# Substitutions in a nanobody against a tautomerase cis-CaaD-like protein

The target was a tautomerase cis-CaaD-like domain-containing protein from the Terrabacteria group, possibly a single domain of it.

Target sequence: MPLYTCITQEGTLSTEQRAFIATEITRIHTTYTGAPASFVRVIFETVAPESIFASGRPAVNAFILGIIRAGRSTEVRAQLQNDLWTMYKNVTGLTDEQLFLAVIEVPASNAMELGAILPEPGHEADWFTSHGLTNQ

Starting nanobody, numbered sequentially along the chain: QVQLVESGGGLVQAGGSLRLSCAASGSDISIKAMGWYRQAPGKQRELVAAISSSGATLYADSVKGRFTLSRDNAKNTVYLQMNSLKPEDTAVYYCNVLDKKGYWGQGTQVTVSS

Predicted starting complex, target first:
């Protein structure tokens, strides 16, 4: 964890755009949170073109839904969200009306990596050592 | 705050080549996603090429196979090699960062004659 889910209509993102976006989500997340890059997962999901509505009408939209560990400041979350928003728009050419981004916080104790319950943000090095795991 | 200066534009015959440069100061661009954009008269600015922080590249369909983006970290510079130029490539070309709101500079004019 974190887990970022990027939802788009089928055919709107190329393979190259998905790889680019996944790389940049990973960099932006680790930049603001200090989390290991190996914890960052990105999923691209597609829906049928007619499956998205905005304001009660068929629309072209994209969604970025992030699940992250709780414990970071409002400022860190704002910086994370702003950079993700700007990057995604620049890569896709979508407008502000066509994008939705939300970050959902969960307690670190409600998530697992490598068979162990996650540490609070900032305690990853000690967590790796205490579980006999290698960072990276 | 990063400052970016575009150069290398000019007049070229169709089928010719140009190499654009984007020199950065005030920040290390080796850790940033960078993009090249263009704007033709009466049209909106569009992304034509991007390079991720890891060096992966992305190209608009209209330039794929003809344009190559690269980065020289020692010079804090990104380049756009433009080959097989067409009149439709005529535009002002700009560089910018991808994950921040930026201010657009003067750009560099590329004019492709038939």
């Amino acid at each position: 964890m974190p887990l970022y889910t990027c939802i788009t209509q089928e055919g709107t993102l190329s393979t190259e755009q998905r790889a680019f976006i996944a790389t940049e989500i990973t960099r932006i997340h680790t930049t603001y949170t200090g989390a290991p890059a190996s914890f960052v997962r990105v999923i691209f999901e597609t829906v049928a073109p007619e499956s998205i509505f905005a304001s009660g009408r068929p629309a072209v939209n994209a969604f970025i839904l992030g699940i992250i560990r709780a414990g970071r400041s409002t400022e860190v979350r704002a910086q994370l969200q702003n950079d993700l928003w700007t990057m995604y728009k620049n890569v896709t050419g979508l407008t502000d009306e066509q994008l939705f981004l939300a970050v959902i916080e969960v307690p670190a104790s409600n998530a697992m990596e490598l068979g162990a319950i996650l540490p609070e943000p900032g305690h990853e090095a000690d967590w790796f050592t205490s579980h006999g795991l290698t960072n990276q | 705050q990063v400052q970016l200066v575009e150069s290398g534009g000019g007049l070229v015959q169709a089928g010719g080549s140009l190499r654009l440069s984007c020199a950065a100061s005030g920040s290390d661009i080796s850790i940033k996603a960078m993009g090249w954009y263009r704007q033709a008269p009466g049209k909106q600015r569009e992304l034509v090429a991007a390079i991720s922080s890891s060096g992966a590249t992305l190209y608009a369909d209209s330039v794929k196979g003809r344009f190559t983006l690269s980065r020289d970290n020692a010079k804090n510079t990104v380049y756009l090699q433009m080959n097989s130029l067409k009149p439709e490539d005529t535009a002002v070309y700009y560089c910018n960062v991808l994950d921040k709101k930026g201010y657009w500079g003067q750009g560099t004019q590329v004019t492709v004659s038939s």

All structures and binding effects described here were predicted by computation rather than measured.

## Ser52Tyr

The starting design was the first incumbent, and its CDR2 residue Ser52 lay against target Phe20. For the Ser52Tyr mutant, predicted affinity fell sharply. No reliable complex emerged, probably because a phenol ring needed more room than this site offered.

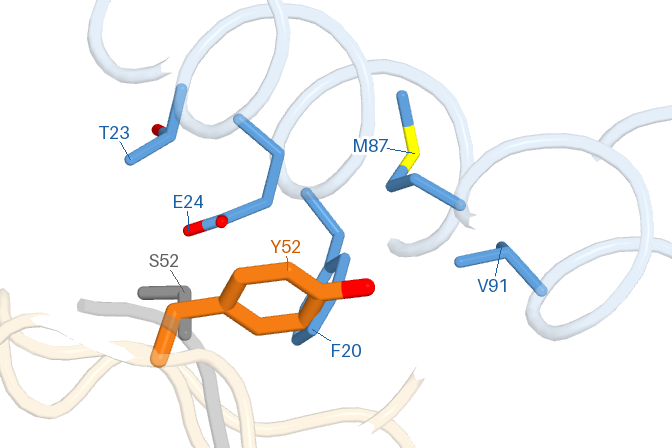
Ser52Tyr laid onto the incumbent's pose, with the old side chain gray, the new one orange, and target residues including Phe20 and Glu24 blue. These views use one predicted model apiece and draw its polar contacts as dashes; only those that persist from model to model count as bonds in the text.

## Ser52Ala

Alanine removed only the hydroxyl from the same serine. The complex was predicted to form about as readily, and the incumbent stayed. Ala52 still met target Phe20, suggesting that small size mattered more than the hydroxyl. The neighboring Ser53 lost its hydrogen bonds to target Glu24 and its contact with target Arg27, at no evident cost.

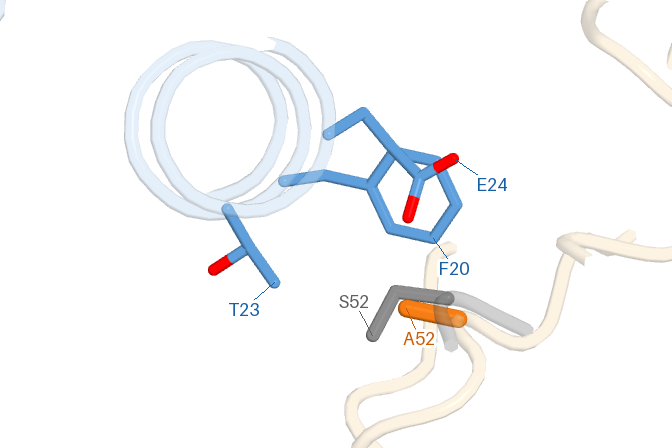
Ser52Ala beside target Phe20, Thr23 and Glu24.

## Asp99Glu

In CDR3, Asp99 formed a salt bridge with target Arg27 but sat near the like charge of target Asp83. The Asp99Glu mutant and the incumbent were predicted to bind about equally, so aspartate remained. Glutamate kept the bridge and reached target Ile28 and Asp83, but presumably kept the repulsion too.

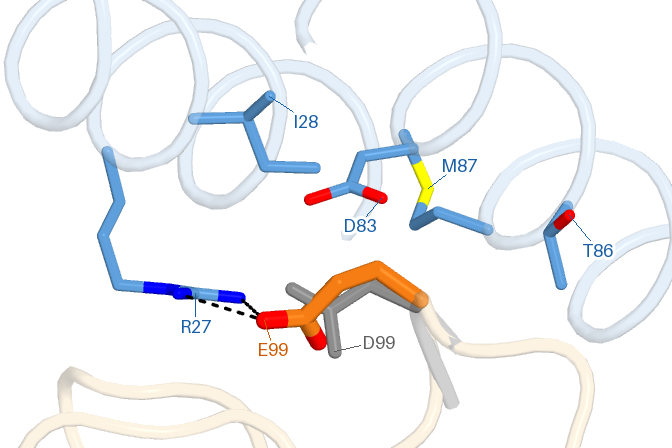
Asp99Glu with target Arg27, Ile28 and Asp83.

## Ser52Asn, Ser53Thr and Leu98Tyr

Binder Ser52 touched target Phe20, while Ser53 hydrogen-bonded to target Glu24 and leaned on Arg27. CDR3 Leu98 contacted target Phe20 and Asn90, and its backbone bonded to target Met87 and Asn90. With all three replaced, predicted affinity dropped steeply. The mutant had no dependable pose. Each side chain had grown, so crowding was plausible, but no single substitution could be blamed.

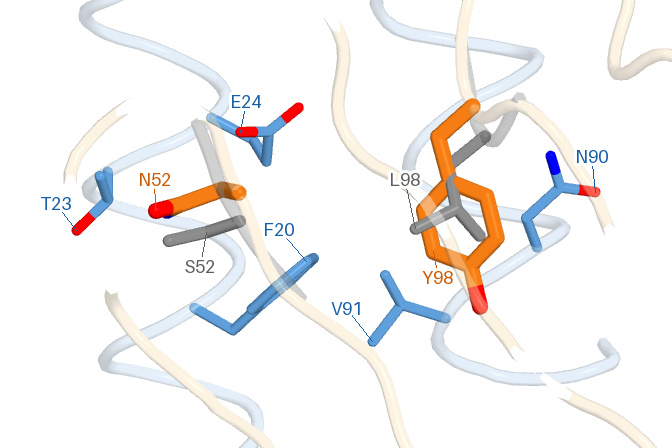
Leu98Tyr and Ser52Asn near target Phe20, Glu24 and Asn90.

## Lys100Thr

CDR3 Lys100 hydrogen-bonded to target Tyr32, and both rested against and formed a salt bridge with target Asp83. With threonine here, the complex was expected to form less readily. Thr100 only grazed target Thr86, apparently lacking the reach and charge to serve lysine's partners. Hydrogen bonds from binder Ser53 to target Glu24, and between the backbones of binder Leu98 and target Met87, also disappeared.

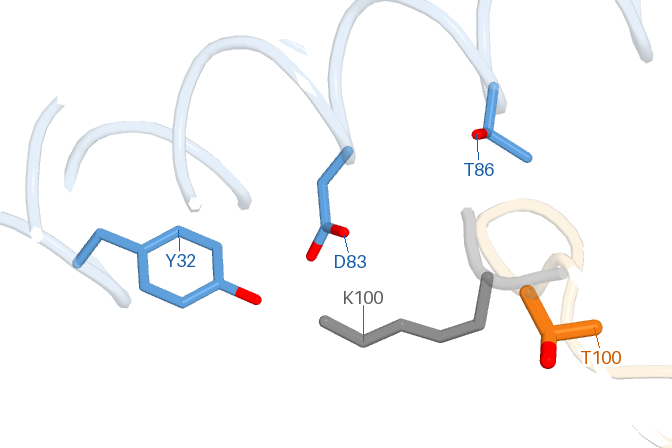
Lys100Thr with target Tyr32, Asp83 and Thr86.

## Lys100Tyr

Tyrosine next replaced the lysine that joined target Tyr32 and Asp83. Against the incumbent, this mutant was predicted to bind far more weakly. Tyr100 merely brushed target Thr86, and the backbone bond between binder Leu98 and target Met87 was again lost. Neither a short nor a large neutral side chain had sufficed, which pointed to a need for lysine's flexible, positively charged tip.

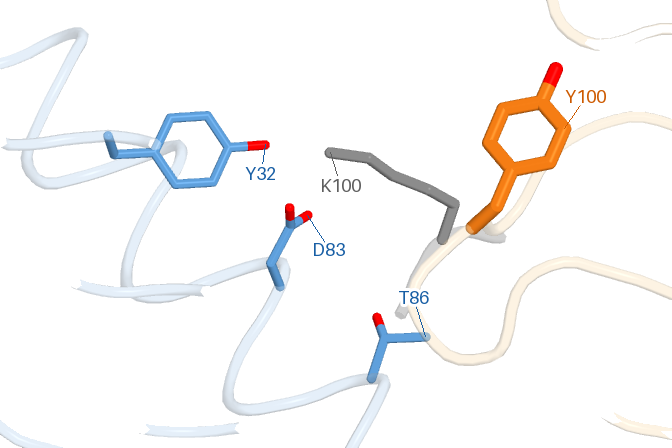
Lys100Tyr with target Tyr32, Asp83 and Thr86.

## Leu98Pro

Binder Leu98 met target Phe20 and Asn90 with its side chain and bonded to target Met87 and Asn90 through its backbone. For Leu98Pro, computed affinity declined greatly, and no credible pose was found. Proline lacks an amide hydrogen, restricts the main chain and has little reach, so it may have disturbed both kinds of contact.

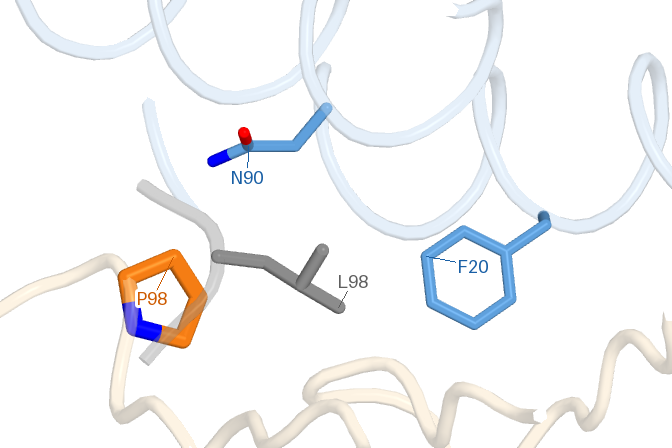
Leu98Pro laid onto the incumbent's pose, near target Phe20 and Asn90.

## Asp99Leu, Lys100Arg and Lys101Arg

Binder Asp99 paired with target Arg27, Lys100 engaged target Tyr32 and Asp83, and Lys101 skimmed target Thr86. After these three CDR3 substitutions, the complex was predicted to form much less readily. With no trustworthy pose, the cause stayed unresolved, although keeping positive charges at 100 and 101 was evidently not enough in this combination.

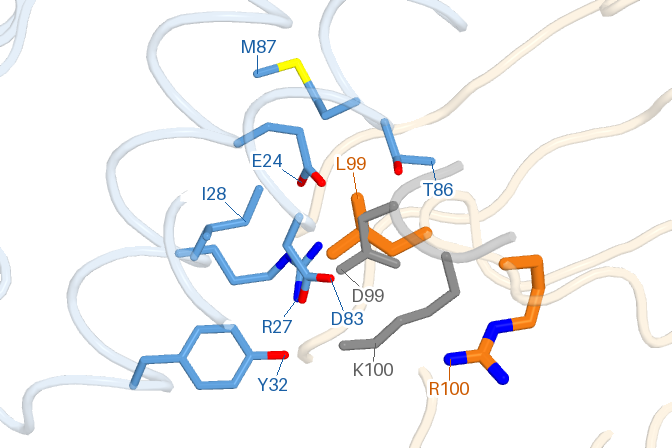
Asp99Leu and Lys100Arg near target Arg27, Tyr32 and Asp83.

## Ala56Leu

CDR2 Ala56 made only glancing contact with target Phe20. The Ala56Leu mutant was predicted to bind more tightly than the incumbent, and replaced it. Leu56 settled against target Ala19 and Phe20. The longer aliphatic side chain probably covered nonpolar helix surface that a methyl group could scarcely reach.

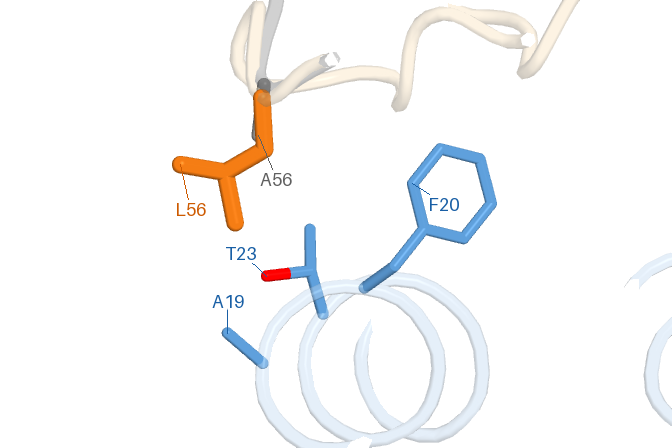
Ala56Leu with target Ala19, Phe20 and Thr23.

## Ile31Thr, Lys32Tyr and Ser53Ala

In CDR1, Ile31 and Lys32 lay at the fringe of target Arg27, while CDR2 Ser53 touched that arginine and hydrogen-bonded to target Glu24. For the triple mutant, predicted affinity improved, and all three substitutions were carried forward.

Thr31 made a backbone hydrogen bond to target Arg27, and binder Asp99 gained contact with target Ile28. Binder Tyr32 only skirted the arginine, and Ala53 gave up the bonds to target Glu24. The new bond may have helped, as may removing a positive charge near Arg27, but their contributions could not be separated.

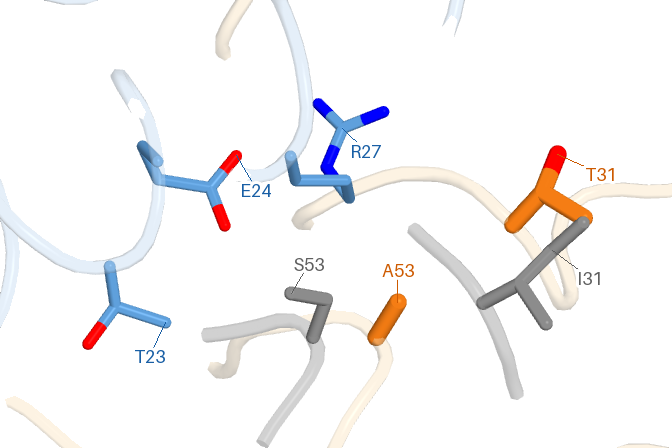
Ser53Ala and Ile31Thr with target Thr23, Glu24 and Arg27.

## Asp99Ser

Binder Asp99 now bridged to target Arg27 and touched target Ile28, Asp83 and Met87, with the acidic Glu24 and Asp83 both nearby. With serine in its place, the complex was predicted to form more readily, and this mutant became the incumbent. Ser99 hydrogen-bonded to target Arg27 and stayed against Asp83. Relief from two like charges probably outweighed the lost salt bridge, consistent with glutamate having brought no gain.

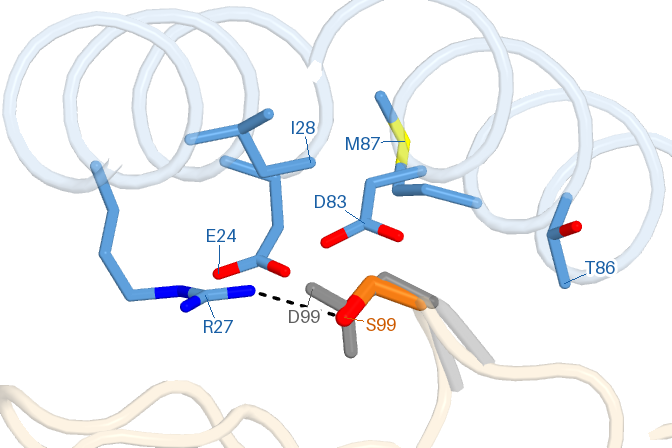
Asp99Ser with target Glu24, Arg27 and Asp83.

## Ala33Val

CDR1 Ala33 nestled against target Phe20 and Glu24. Compared with the incumbent, the Ala33Val mutant was predicted to bind much more weakly. Valine kept both partners, and binder Ser99 reached target Ile28. However, binder Ser52 lost target Phe20, Leu56 lost target Ala19, and Ser99 lost target Asp83. The branched side chain seemed to act as a wedge, shifting contacts in the other loops.

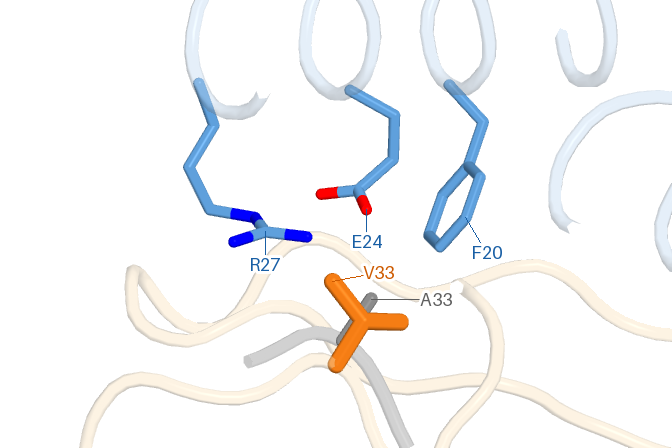
Ala33Val with target Phe20, Glu24 and Arg27.

## Leu98Phe

In the incumbent, Leu98 lay against target Phe20 and Asn90, with a backbone hydrogen bond to the latter. For Leu98Phe, predicted affinity declined. The ring kept those interactions and added target Met87 and Val91. Binder Leu58 also reached that valine, while Ser99 lost target Asp83. The broader contact did not explain the decline, though a rigid ring may have fitted less comfortably than leucine.

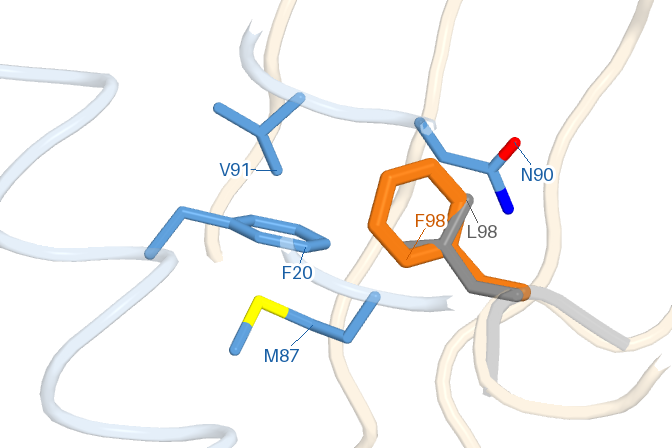
Leu98Phe with target Phe20, Met87, Asn90 and Val91.

## Val97Leu

CDR3 Val97 had only marginal contact with target Asn90. With leucine there, the complex was expected to form about as readily, and valine was retained. Leu97 remained peripheral. Its neighbor Leu98 regained the backbone bond to target Met87 but lost its packing against target Asn90, changes that may have offset each other.

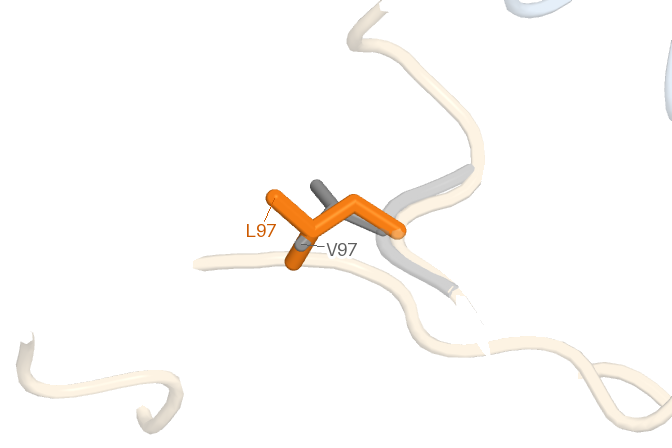
Val97Leu, with no target residue close enough to be drawn.

## Thr31Ser, Leu58Val and Ser99Met

Binder Thr31 made a backbone bond to target Arg27, and CDR2 Leu58 covered target Glu16, Gln17 and Phe20. Binder Ser99 bonded to target Arg27 and touched Asp83. This triple mutant was predicted to bind far more weakly than the incumbent.

Val58 kept leucine's partners, and Met99 met target Ile28, Asp83 and Met87, but both hydrogen bonds to target Arg27 vanished. Binder Lys100 lost its bond to target Tyr32 and its packing on Asp83, and framework Tyr37 lost its packing on target Asn90. Methionine's bulk may have displaced the adjacent lysine, although it was not tested alone.

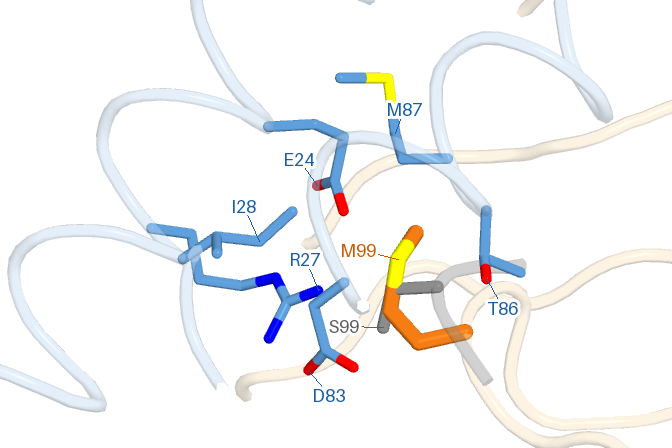
Ser99Met with target Arg27, Ile28, Asp83 and Met87.

## Tyr32Phe

The binder's Tyr32 only lightly touched target Arg27. For Tyr32Phe, predicted affinity held roughly steady, and tyrosine stayed. Phenylalanine was equally peripheral, suggesting that the hydroxyl contributed little.

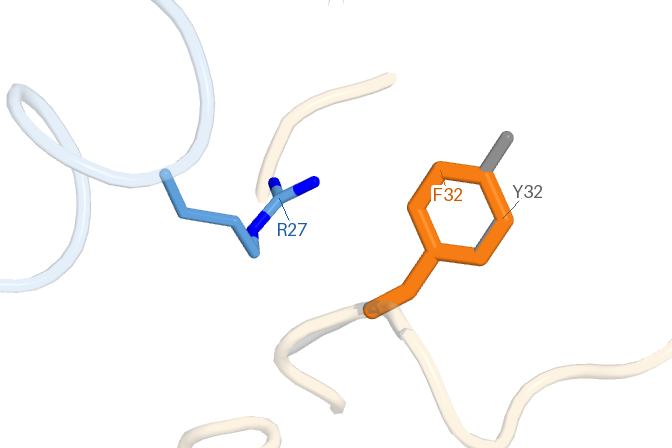
Binder substitution Tyr32Phe beside target Arg27.

## The resulting design

The best design overall carried Ile31Thr, Lys32Tyr, Ser53Ala, Ala56Leu and Asp99Ser. It was predicted to bind far better than the starting nanobody, through a confidently modelled interface.

Final sequence: QVQLVESGGGLVQAGGSLRLSCAASGSDISTYAMGWYRQAPGKQRELVAAISASGLTLYADSVKGRFTLSRDNAKNTVYLQMNSLKPEDTAVYYCNVLSKKGYWGQGTQVTVSS

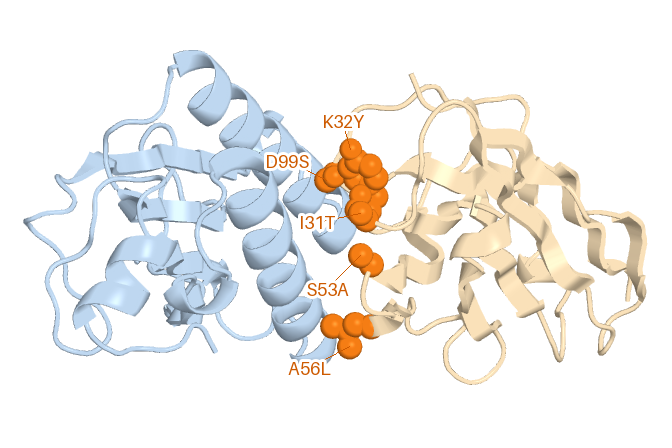
The whole final complex, with the target pale blue, the binder pale orange and side chains that differ from the start as orange spheres.

## What the target wanted from a binder

On this helical surface, the predictions favored enclosing target Phe20 with side chains of graded size. Small binder residues lay against it at 33, 50 and 52, with alanine preferred to valine at 33 and either serine or alanine acceptable at 52. Leucines at 56, 58 and 98 completed the cover. Leu98 also bonded through its backbone to target Asn90, which framework Tyr37 engaged as well.

The polar part of the site favored lysine at binder position 100, for target Tyr32 and Asp83. Target Arg27 was best served by neutral hydrogen-bonding partners: a small polar side chain at 99 and a backbone bond with Thr31. The bonds from binder Ser53 to target Glu24 appeared dispensable, and binder positions 32 and 97 tolerated conservative changes.

The predictions argued against added bulk at binder positions 33 and 52, proline or an aromatic ring at 98, a neutral residue at 100, and an acid at 99, where it would sit near the target's own carboxylates.